The target was HicB from unclassified Smithella.

Target sequence: MKKDMMEYKGYFGSAHYSDDDQVFFGKLEYISDLVSYEGVDVKSLQKAFKESVDDYLTACEKTGKDPEKPFKGTFNIRIDPDLHKKLVETATDQGITLNAYIKDVLRQAVISDHV

Starting antibody Fv, numbered sequentially along each chain: VH: QVQLPESGPRLVKPSETLSLTCSVSGEPIMLSVDYWTWIRQHPGKGLEWIGNIKRTGSTSYSPSLKTRLTISIDTSKNQFYLRLNSATAADTAVYYCARDHRDVSDRSYQYVGMDVWGQGTTVTVSS VL: DIVMTQSPLSLPVTPGEPASISCRSSQSLVASSGTNRLDWYLQKPGQSPQLLIYLASNRASGVPDRFSGSGSGTYFTLKISRVEAEDVGVYYCMQSTQYPHTFGQGTKVEIK

The predicted pose of the binder on its target:
């Protein structure tokens, strides 16, 4: 996750600059829906970002669409069959679900970078 | 898909205000960085850029019309408006609204231009 | 104001033949990014204008590849490699490098 993103109501927003149009701009990141905003300075860009999040949620409500959320905690991966089998066997040997075992492994991999 | 129907009175008396509405469908103005644009075309003539507005209310106007011109926006209604005061016969034209598009999906402010136009509405200024 | 001058103003064509329209600007159209904010529009009879080419050379979505644009600075060209009957109408160049945005006079393309 980038350190310099704006954050509001669980959404993340990027910030970039366009010299041709003399504007700072960005979009909501980590979702597939396109929600964009712009400003002429830091304060107006931050305001536009927050308004865009609120407007996105309002637009979803009016159309009956569930708004996308970043980082739902669910994602798909494709792995080799031999690795898949080994993960299942290892989880079974430990008496836990495959999902629980994978969560532990991924947590250790991420946390180990800080210790 | 994005559509931009124009609406408003088709006959305007001289000295009165010409008022038009562009209703935007298929794209929420409040989620977009696009420029919302008015263009007109006099009978038998070419295209003339009138001005534009962004969802923030920031406007740019043609200098020849600036003193009589107001472009405004209502993001809650997904509409933007043209008001041209002190109308004369010289304001008789077909009026178009258009989306002047900037594509930000690739984390750049990619210029595209006026990629969606309304069908146009004819306004006649006559006593 | 940047003046846009098109040539020719009237262009009778034979279907299947190539066609070319030029557009000159009174000032350079190069933006700070190095792109040229010169667009081409087609207005078919009885229709609204439609975008053909943006930034001098990029075809808009759905525009056939027989249309191409080229040029930079102050001189730009729209070419149709093989004209079809549906290509009739008035072609406009437009600059959006500075306000006010300005159009050329138009080039009427018609079947002879």
């Amino acid at each position: 996750m980038k350190k310099d993103m704006m954050e509001y109501k669980g959404y993340f927003g990027s910030a970039h600059y366009s010299d041709d149009d003399q504007v700072f701009f960005g979009k909501l990141e980590y979702i597939s829906d396109l929600v964009s905003y712009e400003g002429v300075d830091v304060k107006s860009l931050q305001k536009a970002f927050k308004e865009s999040v609120d407007d996105y949620l309002t637009a979803c409500e009016k159309t009956g669409k569930d708004p996308e959320k970043p980082f739902k905690g669910t994602f798909n991966i494709r792995i080799d069959p031999d690795l898949h089998k080994k993960l299942v066997e290892t989880a079974t040997d430990q008496g836990i679900t495959l999902n629980a075992y994978i969560k532990d492994v991924l947590r250790q991999a991420v946390i180990s970078d800080h210790v | 898909q994005v559509q931009l129907p124009e609406s408003g009175p088709r006959l305007v008396k001289p000295s009165e205000t010409l008022s038009l509405t562009c209703s935007v469908s298929g794209e929420p103005i409040m989620l977009s960085v696009d420029y919302w644009t008015w263009i007109r075309q006099h009978p038998g003539k070419g295209l003339e850029w009138i001005g534009n507005i962004k969802r923030t209310g920031s406007t740019s106007y043609s200098p020849s019309l600036k003193t009589r011109l107001t472009i405004s926006i209502d993001t809650s209604k997904n509409q933007f408006y043209l008001r041209l005061n002190s109308a004369t016969a010289a304001d008789t034209a077909v009026y178009y609204c258009a989306r002047d598009h900037r594509d930000v999906s690739d984390r750049s402010y990619q210029y595209v231009g006026m990629d969606v136009w309304g069908q146009g509405t004819t306004v006649t200024v006559s006593s | 104001d940047i003046v846009m001058t098109q040539s020719p103003l009237s262009l009778p064509v034979t279907p299947g033949e190539p066609a070319s329209i030029s557009c000159r600007s009174s000032q350079s159209l190069v933006a700070s990014s190095g792109t040229n904010r010169l667009d081409w529009y087609l207005q078919k009879p009885g229709q609204s204008p439609q975008l053909l080419i943006y930034l001098a050379s990029n075809r808009a979505s759905g525009v056939p590849d027989r249309f191409s644009g080229s040029g930079s600075g102050t001189y730009f060209t729209l070419k149709i490699s093989r004209v079809e009957a549906e290509d009739v109408g008035v072609y406009y160049c437009m600059q959006s490098t500075q306000y006010p945005h300005t159009f050329g006079q138009g080039t009427k393309v018609e079947i002879k």

All structures and effects described here were predicted by computation and judged at the interface, not measured.

## Candidate 1

VH Ser32Gly, in CDR-H1, had a positive predicted effect and replaced the starting design as the reference. Both serine and glycine only grazed target Ser36, and neighbouring VH Leu31 lost one of its hydrogen bonds to that residue. The contacts did not explain the gain, though glycine may have allowed a more relaxed backbone.

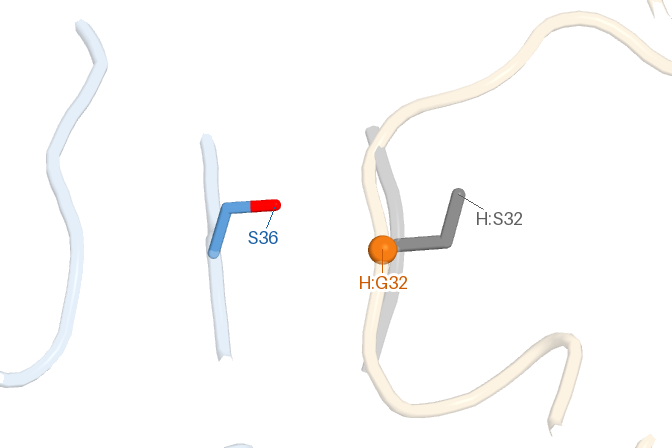
VH Ser32Gly beside target Ser36, with the old side chain in gray, the new in orange and target residues in blue. Each close-up shows one of several predicted models, with close polar atoms joined by dashes; some don't hold up in repeat predictions, and the text doesn't count them.

## Candidate 2

VL Ser32Lys was predicted to be neutral and was not kept. Serine had hydrogen-bonded to target Asp19 and Asp20, whereas lysine, despite its complementary charge, hardly reached them. New contacts elsewhere may have compensated: VH Ser105 met target Leu34, and VH Arg107 formed a salt bridge with target Glu29.

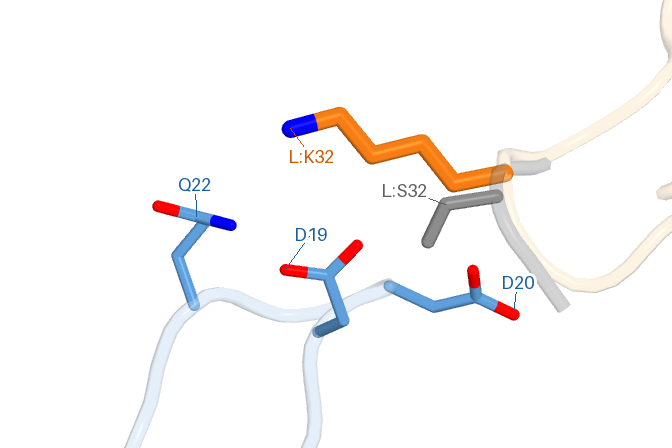
VL Ser32Lys with target Asp19, Asp20 and Gln22.

## Candidate 3

VH Arg55Lys left predicted binding about the same, and the reference stood. Lysine preserved the hydrogen bond from CDR-H2 to the backbone of target Ser36 but lacked arginine's bond to target Ser52. A new bond between VH Tyr35 and target Asp21 possibly offset that loss.

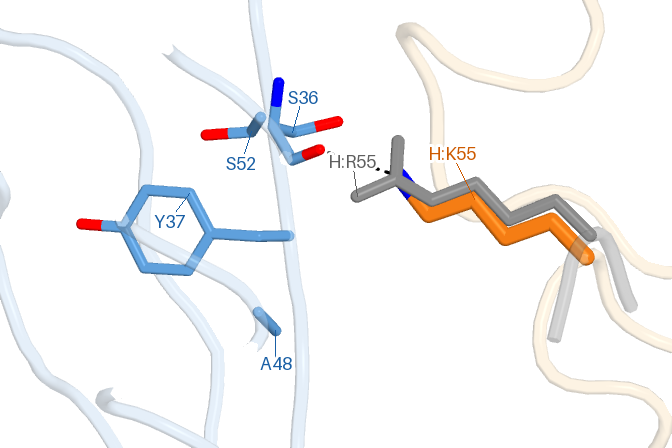
VH Arg55Lys with target Ser36, Tyr37, Ala48 and Ser52.

## Candidate 4

VH Arg107Pro gave a poorer predicted binder and was dropped. Arginine had rested against target His16, which proline scarcely touched. Lost packing or a stiffer CDR-H3 probably outweighed a new salt bridge between VL Arg37 and target Asp20.

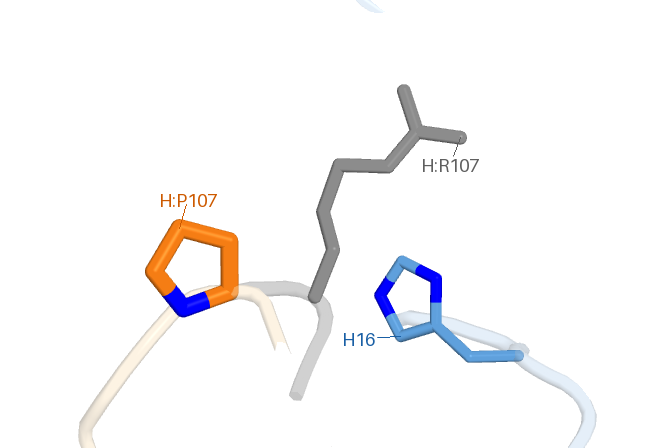
VH Arg107Pro beside target His16.

## Candidate 5

The predicted effect of VH Gly32Gln was neutral, so glycine stayed. Glutamine added a hydrogen bond to the backbone of target Leu34, the VH Val33 backbone bonded to target Ser36, and VL Arg37 paired with target Asp20. These extra polar contacts brought no clear benefit, perhaps because they displaced equally good bonds to water.

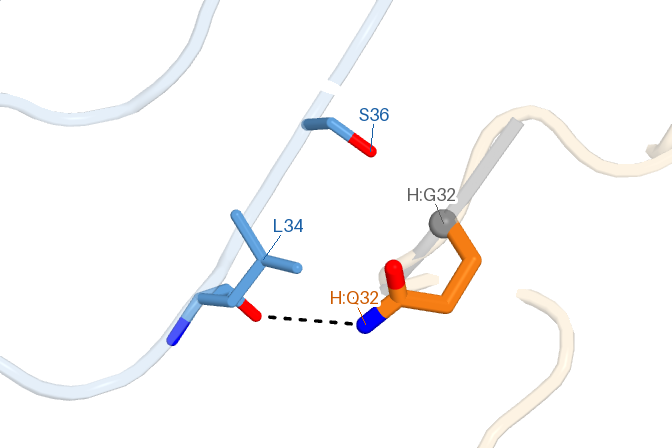
VH Gly32Gln with target Leu34 and Ser36.

## Candidate 6

VH Pro28Tyr + Met30Ala + Tyr109Leu was a better predicted binder and became the reference. VH Tyr28 lay against Ala59 in the target helix, where proline had made no steady contact, and VH Ala30 retained methionine's contact with target Asp55. VH Leu109 still covered target Ser18, Asp21 and Phe25, but gave up Val23 and a hydrogen bond to Glu38. The VH Asp106 backbone also gained a bond to target His16. No single replacement could be credited.

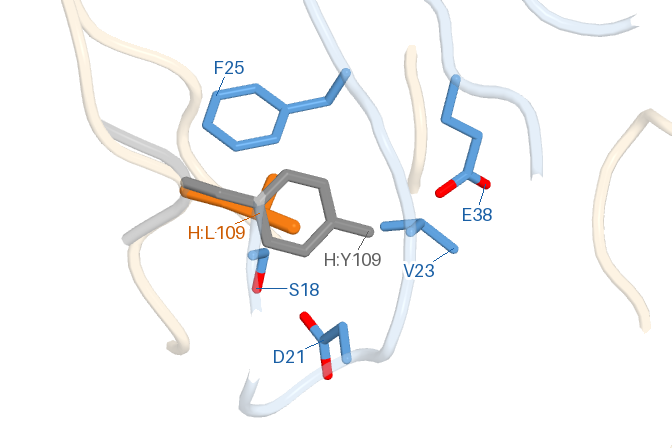
VH Tyr109Leu with target Ser18, Asp21, Val23, Phe25 and Glu38.

## Candidate 7

For VH Asp106Glu + VL Ala31Ser + VL Arg37Asn, the predicted effect was negative, and none was kept. VH Glu106 preserved the backbone bond to target His16. VL Ser31 gained a hydrogen bond to target Asp20 while VL Ser32 lost one. The likeliest cost was the salt bridge from VL Arg37 to target Asp21, which short, uncharged asparagine could not make, although that replacement was not tested alone.

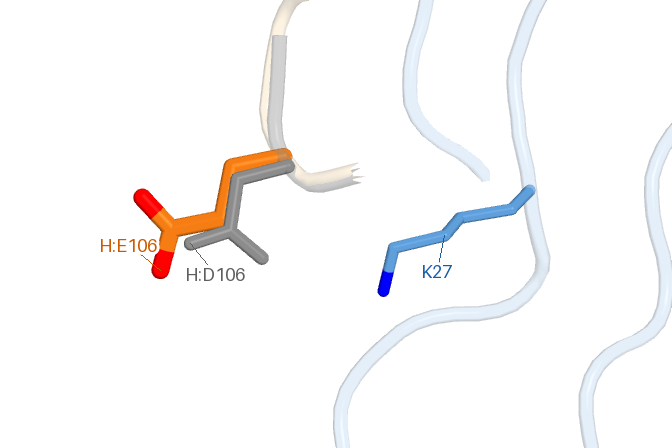
VH Asp106Glu beside target Lys27.

## Candidate 8

VH Tyr35Ile produced a better predicted binder and was carried forward. Tyrosine had only brushed target Asp21, and isoleucine made no steady target contact. However, VH Arg102 gained a salt bridge to target Glu38, suggesting an indirect benefit: the smaller side chain may have given the arginine room to reach both acids.

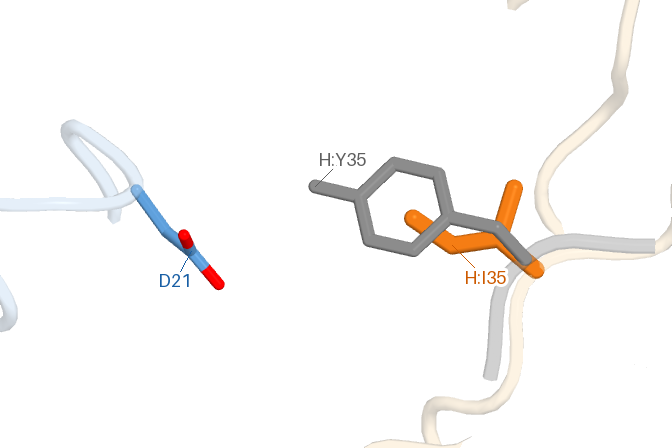
VH Tyr35Ile near target Asp21.

## Candidate 9

With VH Val112Lys, the prediction was essentially unchanged, and valine was retained. Neither side chain engaged the target steadily. VH Val33 lost its packing with target Glu38, and VH Asp106 its backbone bond to target His16, at no evident cost.

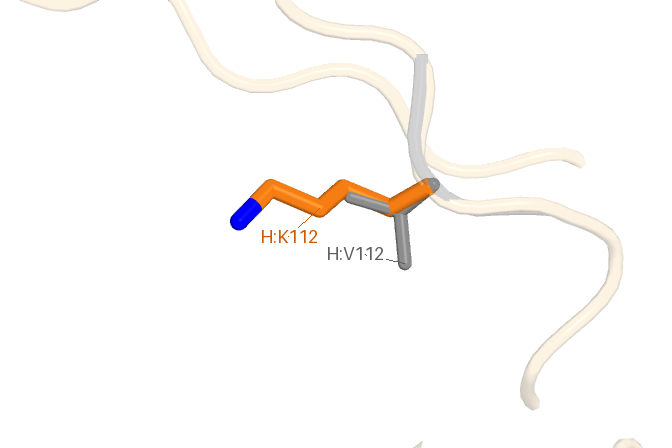
VH Val112Lys, with no target residue close enough to draw.

## Candidate 10

VH Arg102Ser + VH Asp106Leu + VL Ser33Ala had a strongly negative predicted effect and was discarded. Salt bridges disappeared from VH position 102 to target Asp21 and Glu38, and from VH position 106 to target Lys27. VL Ala33, lacking a hydroxyl, held target Asp20 only through its backbone. Removing so much charged and polar pairing probably caused the decline, though the individual shares were unknown.

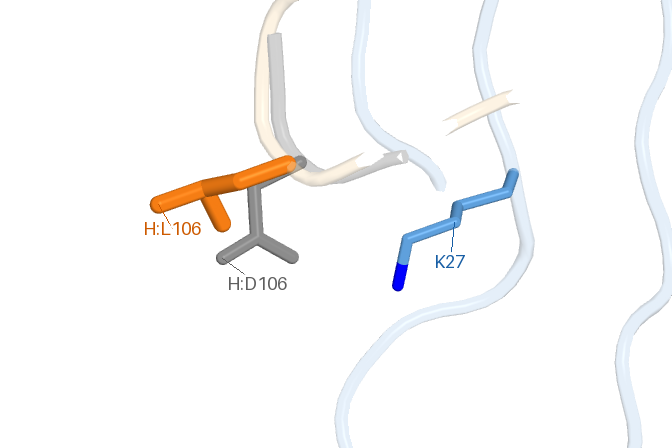
VH Asp106Leu beside target Lys27.

## Candidate 11

VL Thr35Leu made no appreciable predicted difference and was not adopted. Both residues merely skirted target Asp20, consistent with a peripheral position that tolerated either a polar or a hydrophobic side chain.

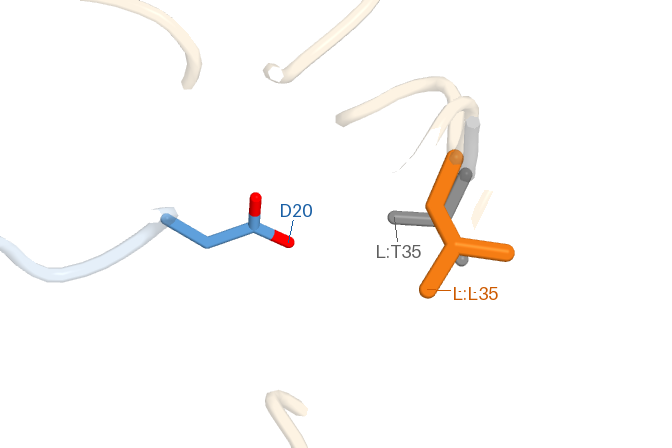
VL Thr35Leu near target Asp20.

## Candidate 12

The reversion VH Leu109Tyr was neutral in the prediction, so leucine remained. Tyrosine recovered its contact with target Val23 and its hydrogen bond to target Glu38, but VH Arg102 lost its salt bridge to that glutamate. The two side chains may have competed for one partner, leaving little net change.

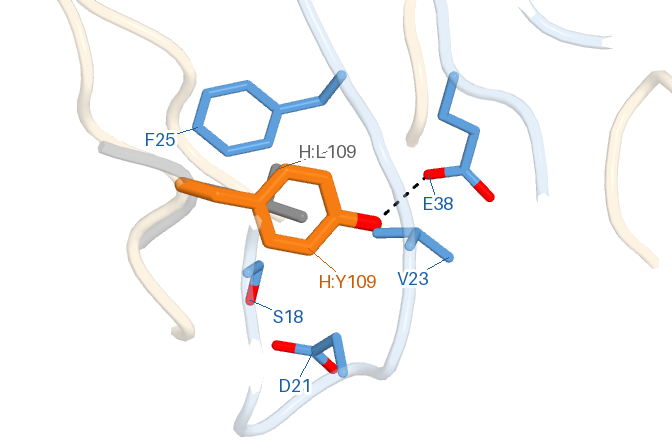
VH Leu109Tyr with target Ser18, Asp21, Val23, Phe25 and Glu38.

## Candidate 13

VH Tyr28Leu + Ala30Phe + Arg102Tyr was a much poorer predicted binder than the reference and was set aside. VH Leu28 largely withdrew from target Ala59, while VH Phe30 reached it and maintained contact with target Asp55. VH Tyr102 touched and hydrogen-bonded to target Asp21, but could not reproduce either of arginine's salt bridges. The missing charge was a plausible cause, although phenylalanine's bulk could also have contributed.

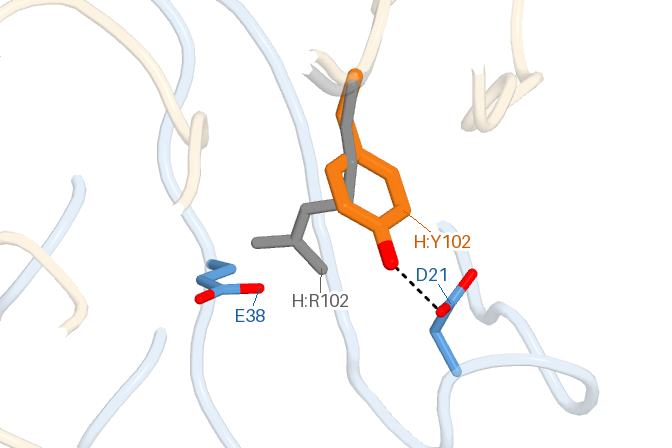
VH Arg102Tyr with target Asp21 and Glu38.

## Candidate 14

On its own, VH Tyr28Leu had a neutral predicted effect, and tyrosine stayed. Close packing against target Ala59 again dwindled to a light touch. That contact therefore seemed dispensable, pointing to VH Ala30Phe, VH Arg102Tyr or both as the source of the previous candidate's decline.

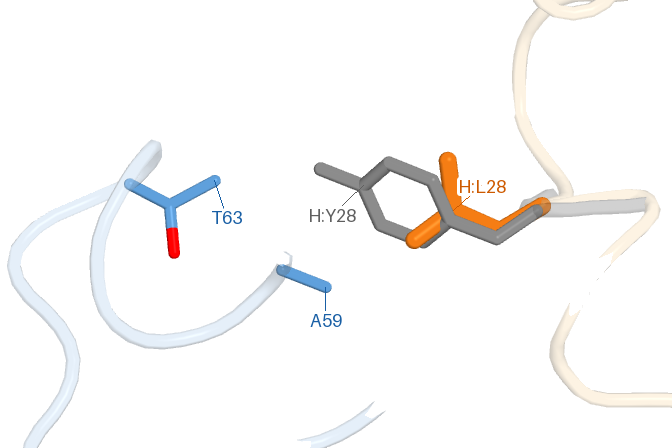
VH Tyr28Leu with target Ala59 and Thr63.

## Candidate 15

The predicted effect of VH Leu31Tyr + Gly32Pro + Asp106Gln was strongly negative, and the reference was unchanged. VH Tyr31 kept the backbone bond to target Ser36 and the contact with Tyr56, but shifted from target Asp55 to Ala59. VH Pro32, like glycine, only grazed target Ser36, and uncharged VH Gln106 lost the salt bridge to target Lys27.

Elsewhere, VH Val33 parted from target Glu38, and VH Arg55 from target Tyr37 and Ser52. A bulky ring beside a rigid proline may have distorted CDR-H1, but this could not be separated from the lost charge.

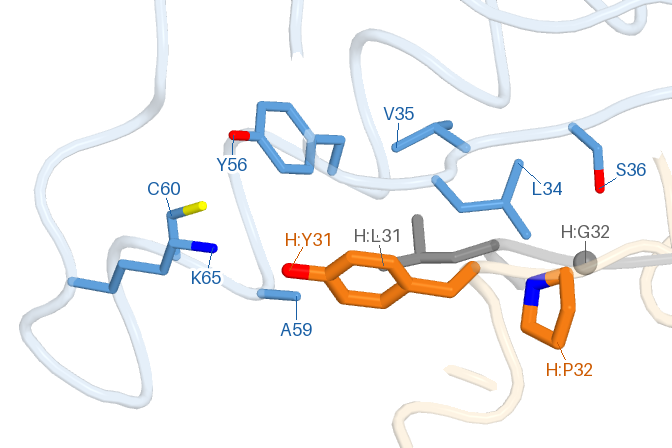
VH Leu31Tyr + Gly32Pro with surrounding target residues, including Ser36, Tyr56 and Ala59.

## The final design

Candidate 8 was the best overall, and a far better predicted binder than the starting design. It carried VH Pro28Tyr + Met30Ala + Ser32Gly + Tyr35Ile + Tyr109Leu, with VL unchanged.

Final sequence: VH: QVQLPESGPRLVKPSETLSLTCSVSGEYIALGVDIWTWIRQHPGKGLEWIGNIKRTGSTSYSPSLKTRLTISIDTSKNQFYLRLNSATAADTAVYYCARDHRDVSDRSLQYVGMDVWGQGTTVTVSS VL: DIVMTQSPLSLPVTPGEPASISCRSSQSLVASSGTNRLDWYLQKPGQSPQLLIYLASNRASGVPDRFSGSGSGTYFTLKISRVEAEDVGVYYCMQSTQYPHTFGQGTKVEIK

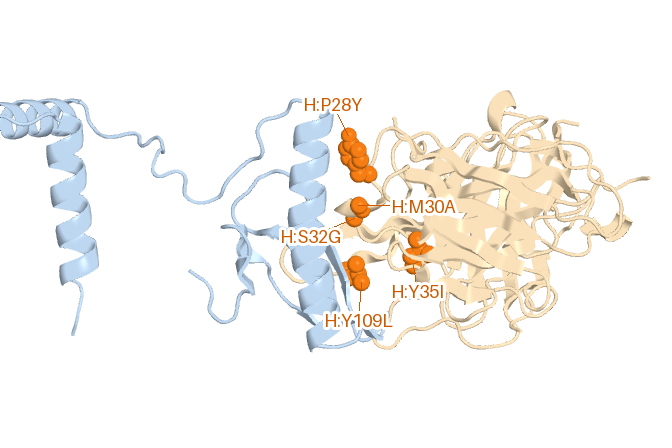
The whole final complex, with the target in pale blue, the binder in pale orange and side chains differing from the start as orange spheres.

## What the predictions favored

The predictions favored charged and polar partners for the target's acids: VH Arg102 for Asp21 and Glu38, VH Lys54 for Glu38, VL Arg37 for Asp21, and the hydroxyls of VL Ser32 and Ser33 around Asp19 and Asp20. Acidic VH Asp106 complemented target Lys27.

Aliphatic side chains supplied much of the packing. VH Leu31 met target Asp55 and Tyr56 while pairing backbones with Ser36, VH Val33 followed the target strand from Ser36 to Glu38, and VH Val104 and Leu109 covered target Phe25. Leucine and tyrosine served about equally at VH 28 and 109. Glycine was favored over serine at VH 32, with glutamine comparable to glycine, and isoleucine over tyrosine at VH 35.

The predictions argued against proline at VH 107. Based only on combined replacements, they also discouraged removing charge at VH 102, VH 106 or VL 37, and placing tyrosine and proline at VH 31 and 32.